Biochemist: The target is the head-tail adaptor protein from Rhodobacterales: MNAFATAMNMIFTDPNMAMDAIWFTGGTGPGVAIRVIRKSSDEITPFGAGRIQSETTQIDARVADMPTPASGDQIRIGQEDFILQGDPKLDRERLIWTLNTRTP

The starting nanobody, numbered sequentially along its chain, is: QVQLQESGGGLVQAGGSLRLSCAASGYTSSDVFMGWYRQAPGKEREFVAAILFGGRIMYADSVKGRFTISRDNAKNTVYLQMNSLKPEDTAVYYCAALDLRDNYKFYWGQGTQVTVSS

Here is the predicted structure of the unmutated complex.
Amino acid sequence: MNAFATAMNMIFTDPNMAMDAIWFTGGTGPGVAIRVIRKSSDEITPFGAGRIQSETTQIDARVADMPTPASGDQIRIGQEDFILQGDPKLDRERLIWTLNTRTP
Amino acid sequence: QVQLQESGGGLVQAGGSLRLSCAASGYTSSDVFMGWYRQAPGKEREFVAAILFGGRIMYADSVKGRFTISRDNAKNTVYLQMNSLKPEDTAVYYCAALDLRDNYKFYWGQGTQVTVSS
């Protein structure tokens, strides 16, 4: 396992950096349990007169856990639902998806 | 961009100790993974130790109990205290950092040589 893959495994298994989620292809079926990192607007550059609550949320997931993400898929984190929108983005090592999402 | 500078390597007899330092410059982020990897001649670079964002510390099994990683957040510097050194610890030691906000870009230092004589 190369150095980048080793670091990703540590990060995505860390209970403080990553969280449990369920991925639903097309929003149907039983879903697949995965580990994700949620990027909140508080950790992104503020807008205007201060922090703005964004209706878009970025979610990161490992390719090994989510091999075929597509626009319209759903991710559930606890009681919150997120709908993937646009094309998922791969990192340079092609091991991590970055997913733009909206609330339903 | 993040830049990393290692120091503290050298030649030491088996059983001895060394302390490595890695100073990070550029921007700082609370989402940074920082750690140490090493590469012996003819081998792949292998994980040694890391500090994650939340303060969780991880060690490779081969160094547990002998090496201690620590971080001084005010100086954005990570240290690796290496005790009870063995000839198999001989390698170039690389500091590594990863910033989740920069699309998981992995940064490497230039490396510092550690040589443990028998």
């Amino acid at each position: 396992m190369n150095a980048f893959a080793t670091a990703m495994n540590m990060i995505f298994t860390d209970p403080n950096m990553a969280m449990d989620a369920i991925w639903f292809t097309g929003g149907t079926g039983p879903g697949v349990a995965i580990r994700v990192i949620r990027k909140s607007s508080d950790e992104i550059t503020p807008f205007g007169a201060g922090r703005i609550q964004s209706e878009t949320t970025q979610i990161d997931a490992r390719v090994a856990d989510m091999p075929t993400p597509a626009s319209g898929d759903q991710i559930r984190i606890g009681q919150e639902d997120f709908i993937l929108q646009g094309d998922p983005k791969l990192d340079r090592e092609r091991l991590i998806w970055t997913l733009n999402t909206r609330t339903p | 961009q993040v830049q990393l500078q290692e120091s503290g390597g050298g030649l030491v007899q088996a059983g001895g100790s060394l302390r490595l330092s890695c100073a990070a410059s550029g921007y700082t982020s609370s989402d940074v993974f920082m750690g140490w990897y090493r590469q012996a001649p003819g081998k792949e670079r292998e994980f040694v130790a890391a500090i994650l964002f939340g303060g969780r510390i991880m060690y490779a099994d081969s160094v547990k109990g002998r090496f201690t990683i620590s971080r001084d957040n005010a100086k954005n510097t990570v240290y690796l205290q290496m005790n009870s050194l063995k000839p198999e610890d001989t390698a170039v030691y690389y500091c590594a950092a990863l910033d989740l906000r920069d699309n998981y870009k992995f940064y490497w230092g230039q490396g510092t040589q550690v040589t443990v004589s028998s």

Structural biologist: Every structure and outcome here is a computed prediction, plausible but not verified by measurement.

Biochemist: Is binding preserved, improved or reduced with serine in place of Arg56 and methionine in place of Phe106?

Structural biologist: Improved, in the prediction, so this becomes the parent sequence. Arginine rests against target Asp14, whereas serine hydrogen-bonds to both Asp14 and Asn16. That may outweigh methionine's failure to reach target Ala7.

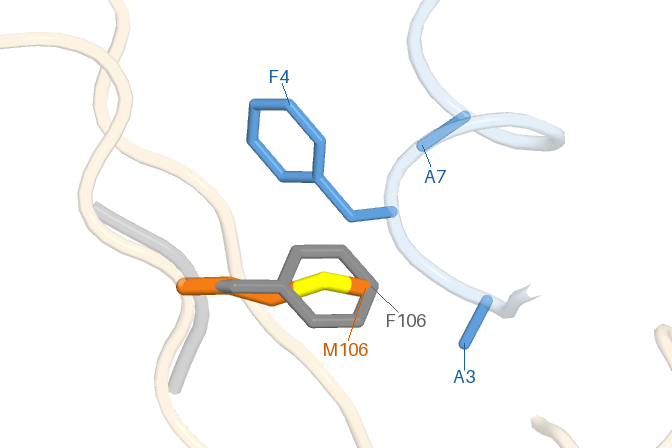
Methionine in place of Phe106 beside target Ala3, Phe4 and Ala7, with the old side chain gray, the new orange and target residues blue. Only one of the repeated predictions is pictured each time, with dashes for its possible hydrogen bonds; the discussion ignores those that don't recur across predictions.

Biochemist: Is the mutant with valine in place of Phe33 and serine in place of Asn103 a stronger binder?

Structural biologist: No, it's predicted to be weaker. Valine reaches target Met17 but gives up the helix residues Ala7 and Met10, while serine only grazes target Asp91. Either loss could matter.

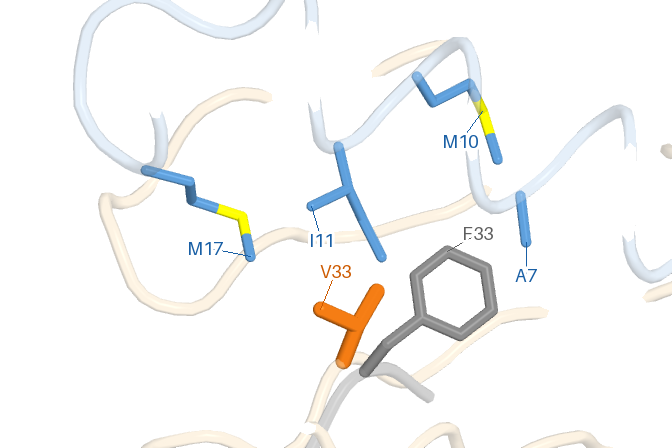
Valine in place of Phe33, with target Ala7, Met10, Ile11 and Met17.

Biochemist: Would tyrosine in place of Leu100 and glycine in place of Asp102 make the binder better?

Structural biologist: Probably not; it looks unchanged, so the parent sequence stays. Tyrosine adds target Ile11 to leucine's contacts, but binder Tyr104 loses target Phe12. Neither residue at 102 steadily touches the target.

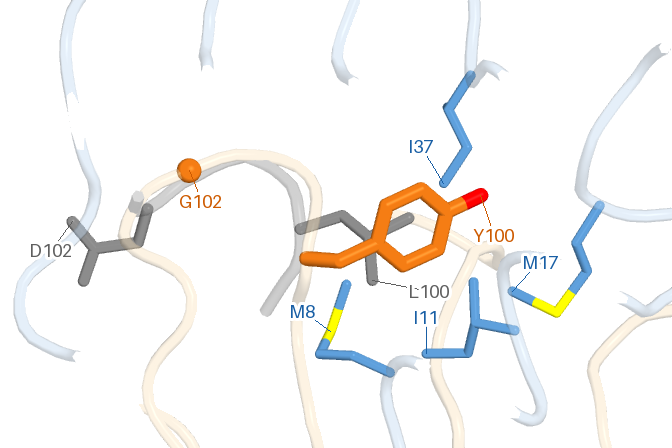
Tyrosine and glycine in place of Leu100 and Asp102, with target Ile11, Met17 and Ile37.

Biochemist: How should lysine in place of Ser56, with phenylalanine in place of Met106, rank against the parent sequence?

Structural biologist: Below it in predicted binding. Phenylalanine regains target Ala7, but lysine forfeits the hydrogen bonds to target Asp14 and Asn16. That polar patch seems to prefer a short hydroxyl side chain to a long, charged one.

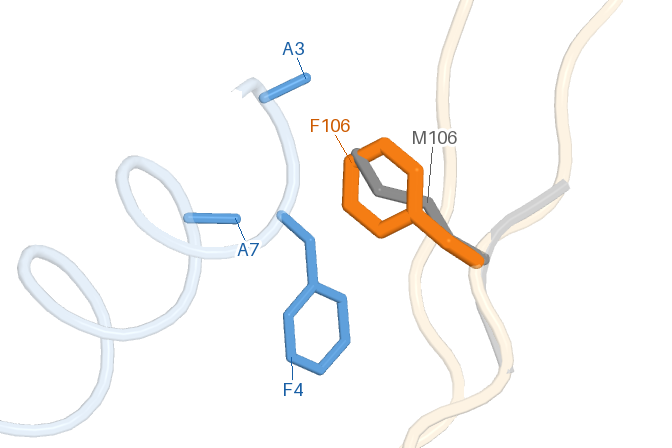
Phenylalanine in place of Met106, with target Ala3, Phe4 and Ala7.

Biochemist: Describe binding with leucine, serine, asparagine and tyrosine in place of Val32, Phe53, Met58 and Leu100, respectively.

Structural biologist: It's modelled as tighter, and all four swaps carry forward. Asn58 and Tyr100 keep their predecessors' target partners, Leu32 has no steady partner, and Ser53 loosens the contact with target Met17. These contacts don't explain the gain.

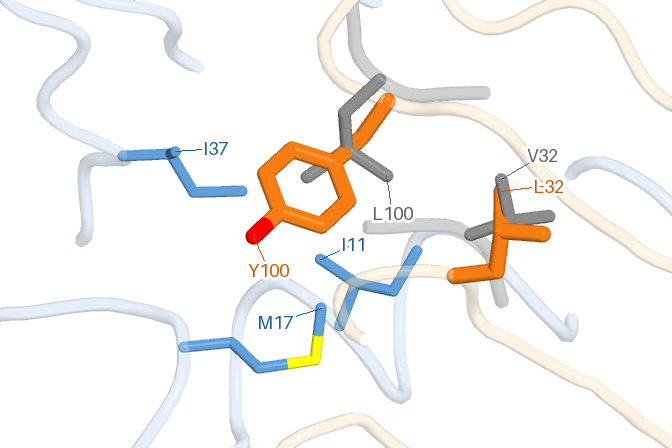
Tyrosine and leucine in place of Leu100 and Val32, with target Ile11, Met17 and Ile37.

Biochemist: What happens to binding with proline in place of Ser53 and lysine in place of Gly54?

Structural biologist: It's predicted to improve, giving a new parent sequence. The old pair only brushes the target; now proline sits against its Met17, and lysine against Asn16 and Met17. Proline may also stiffen this loop, CDR2.

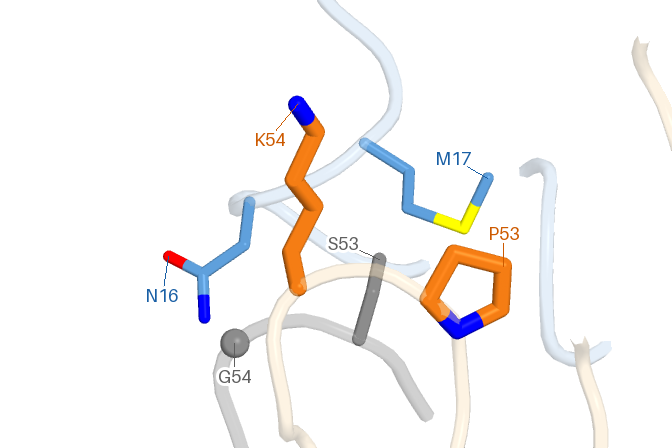
Proline and lysine in place of Ser53 and Gly54, with target Asn16 and Met17.

Biochemist: Is binding stronger with tyrosine in place of Phe33, threonine in place of Lys54, and glycines in place of Asp102 and Asn103?

Structural biologist: No, it's expected to be weaker. Tyrosine and threonine keep the old contacts, but Gly103 scarcely reaches target Asp91, and binder Ser56 loses its hydrogen bond to target Asn16. The glycines might also loosen the CDR3 loop.

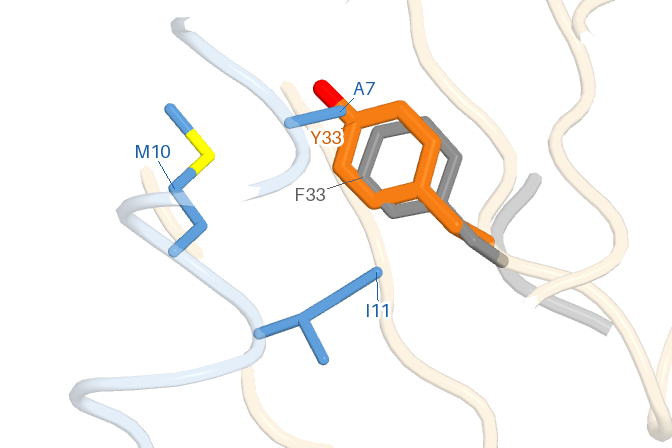
Tyrosine in place of Phe33, with target Ala7, Met10 and Ile11.

Biochemist: Would tyrosine in place of Phe33 help alongside serine in place of Lys54?

Structural biologist: Probably not; the prediction is worse. Serine hydrogen-bonds to target Asp14 but leaves Met17, and binder Ser56 again loses target Asn16. Tyrosine keeps phenylalanine's partners, though its hydroxyl may suit that greasy surface poorly.

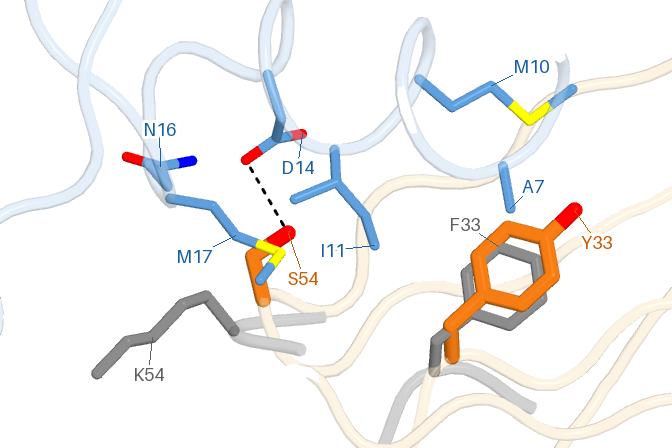
Tyrosine and serine in place of Phe33 and Lys54, with target Met10, Asp14, Asn16 and Met17.

Biochemist: Where does the mutant with methionine, tyrosine, asparagine and arginine in place of Phe33, Leu52, Ser56 and Tyr104 rank?

Structural biologist: Below the parent sequence, as modelled. Arginine forms a salt bridge with target Asp60, but loses Met8 and Phe12 and approaches the positively charged Lys39. The other swaps shed contacts with target Met10, Met17 and Asn16, so the cost may be shared.

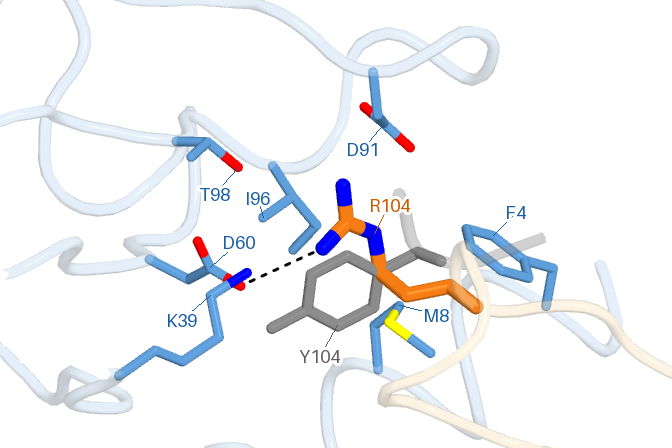
Arginine in place of Tyr104, with target Phe4, Lys39, Asp60 and Ile96.

Biochemist: Describe how the mutant with glycine in place of Pro53 and serine in place of Lys54 binds.

Structural biologist: More weakly than the parent sequence, by prediction. Glycine hardly meets target Met17 and probably makes the loop floppier. Ser54 again bonds to target Asp14 while binder Ser56 loses target Asn16, apparently a poor trade.

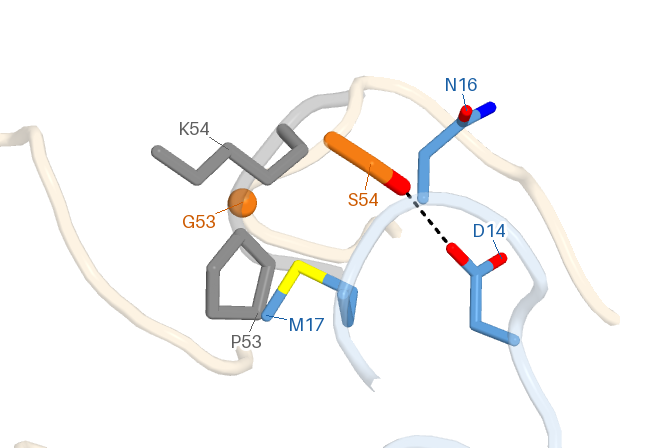
Glycine and serine in place of Pro53 and Lys54, with target Asp14, Asn16 and Met17.

Biochemist: Is binding preserved, improved or reduced with isoleucine in place of Pro53 and tryptophan in place of Asn58?

Structural biologist: Greatly reduced, in the model. Both positions keep their partners, but binder Leu52 loses target Met10 and Ile11, and binder Lys54 loses target Met17. The extra bulk may unseat the loop.

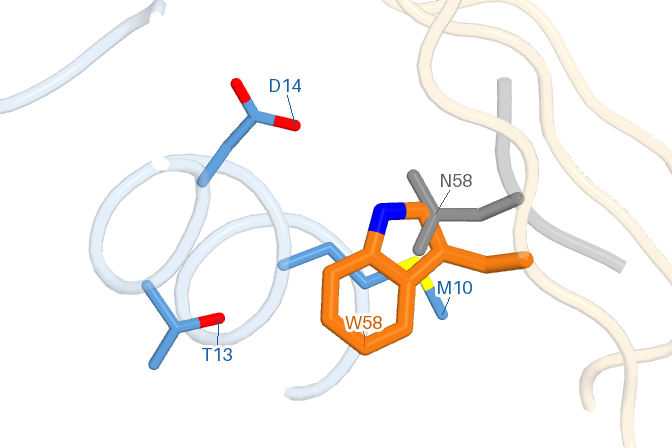
Tryptophan in place of Asn58, with target Met10, Thr13 and Asp14.

Biochemist: Is the mutant with arginine in place of Lys105 and phenylalanine in place of Met106 a stronger binder?

Structural biologist: Yes, it's predicted to be stronger, and it becomes the parent sequence. Phenylalanine covers target Ala3 and Phe4, where methionine now reaches only Phe4. Arginine lies against target Arg92 despite their like charges, perhaps because their flat guanidinium groups can stack.

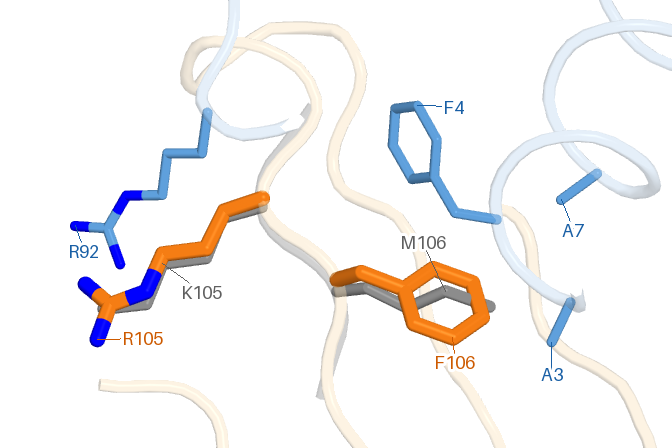
Arginine and phenylalanine in place of Lys105 and Met106, with target Ala3, Phe4 and Arg92.

Biochemist: Would lysine, histidine, aspartate and glutamate in place of Ser56, Asn58, Tyr104 and Phe106 make the binder better?

Structural biologist: Probably not; it looks far worse. Asp104 abandons target Phe4, Phe12, Asp60 and Ile96 for a salt bridge with Arg92. Glu106 only skims target Ala3 and Phe4, and Lys56 lacks serine's hydrogen bonds. Acids seem poor substitutes for rings on these largely hydrophobic surfaces.

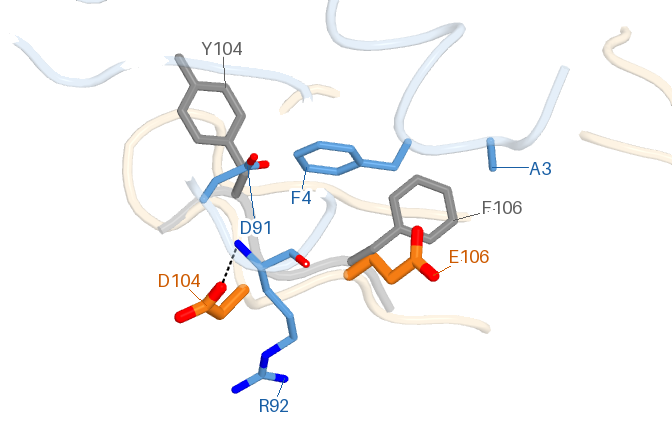
Aspartate and glutamate in place of Tyr104 and Phe106, with target Ala3, Phe4 and Arg92 and the old binder overlaid on the new pose.

Biochemist: How should lysine in place of Tyr100, with histidine in place of Arg105, be ranked?

Structural biologist: Far below the parent sequence in computed binding. Lysine gains a salt bridge to target Glu43 but loses Met17 and Lys39, while histidine trades packing against target Arg92 for a hydrogen bond. The polar links apparently cannot repay the lost packing.

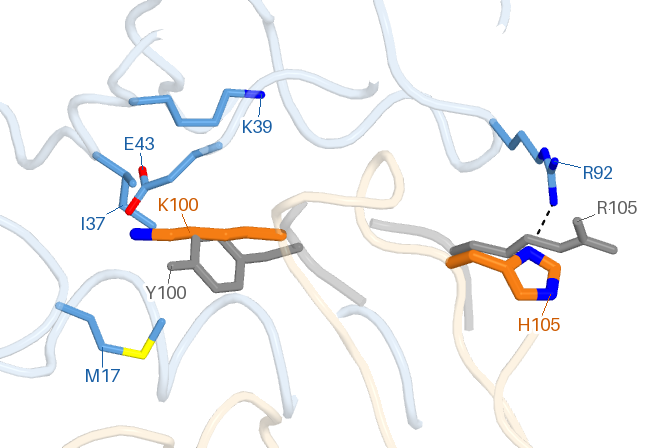
Lysine and histidine in place of Tyr100 and Arg105, with target Met17, Lys39, Glu43 and Arg92.

Biochemist: Describe binding with tyrosine, isoleucine, aspartate and asparagine in place of Phe33, Leu98, Tyr100 and Tyr104.

Structural biologist: It's expected to be much weaker. Asp100 has no lasting target contact, and Asn104 loses target Phe12, Asp60 and Ile96. Tyr33 drops target Met10, and Ile98 exchanges target Ile11 for Met8. Removing the two rings is the likeliest cause.

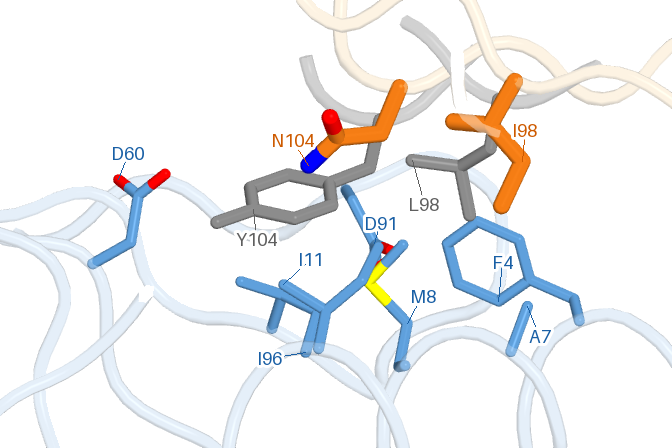
Asparagine and isoleucine in place of Tyr104 and Leu98, with target Phe4, Met8, Asp60 and Ile96.

Biochemist: What happens to binding with threonine in place of Ser56 and tyrosine in place of Arg105?

Structural biologist: It's predicted to fall. Threonine keeps serine's hydrogen bonds and tyrosine still lies against target Arg92. Binder Leu98 shifts from target Ile11 to Met8, but the contacts offer no clear explanation.

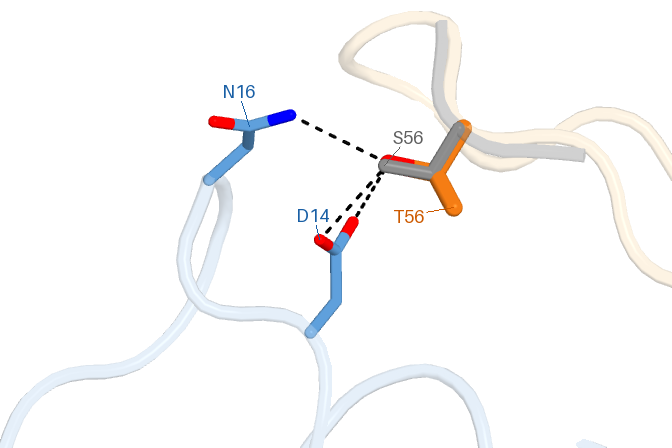
Threonine in place of Ser56, with target Asp14 and Asn16.

Biochemist: Is the mutant with leucine in place of Pro53 and tryptophan in place of Arg105 a stronger binder?

Structural biologist: No, it's modelled as far weaker. Both positions keep their partners, yet binder Leu52, Leu98 and Tyr100 lose target Met10, Ile11 and Met17, respectively. Added bulk or the loss of proline's rigidity may disturb the fit.

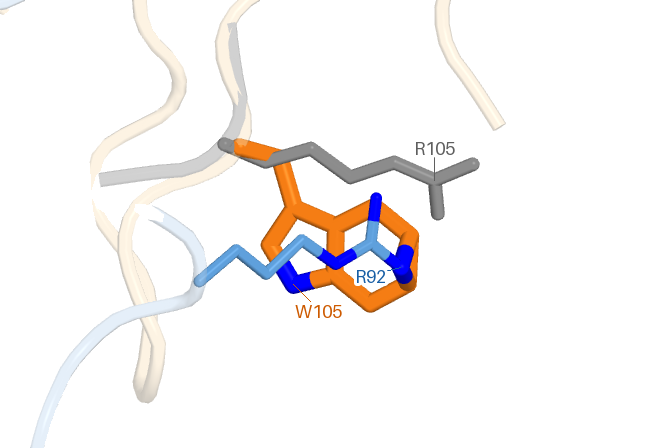
Tryptophan in place of Arg105, with target Arg92.

Biochemist: Which design is best overall?

Structural biologist: The last parent sequence: QVQLQESGGGLVQAGGSLRLSCAASGYTSSDLFMGWYRQAPGKEREFVAAILPKGSINYADSVKGRFTISRDNAKNTVYLQMNSLKPEDTAVYYCAALDYRDNYRFYWGQGTQVTVSS

It carries Leu32, Pro53, Lys54, Ser56, Asn58, Tyr100 and Arg105, with Phe106 restored. It's predicted to bind far better than the start, with a confidently modelled interface.

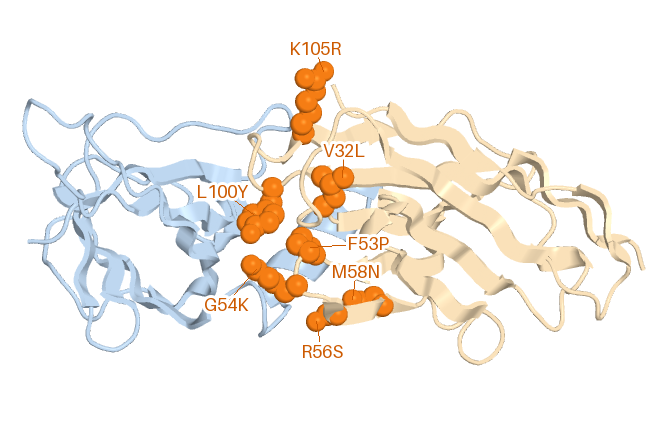
The final complex, with the target pale blue, the binder pale orange and side chains that differ from the start as orange spheres.

Biochemist: What does this target want from a binder?

Structural biologist: The predictions favor hydrophobic cover for the target helix from Ala3 to Phe12, supplied by binder Phe33, Phe47, Leu52, Leu98 and Phe106. Binder Tyr104 adds a ring that also hydrogen-bonds to target Asp60. Position 100 suits tyrosine or leucine against target Met17 and Ile37, and 105 suits arginine beside target Arg92. Around target Asp14, Asn16 and Met17, the preference is for a rigid Pro53, a long Lys54 and a small, hydrogen-bonding Ser56.

They disfavor replacing the interface rings with charged or small residues, adding bulk at 53, 56 or 58, and trading packing for salt bridges. Since the swaps all come in groups, each single-position preference remains an inference.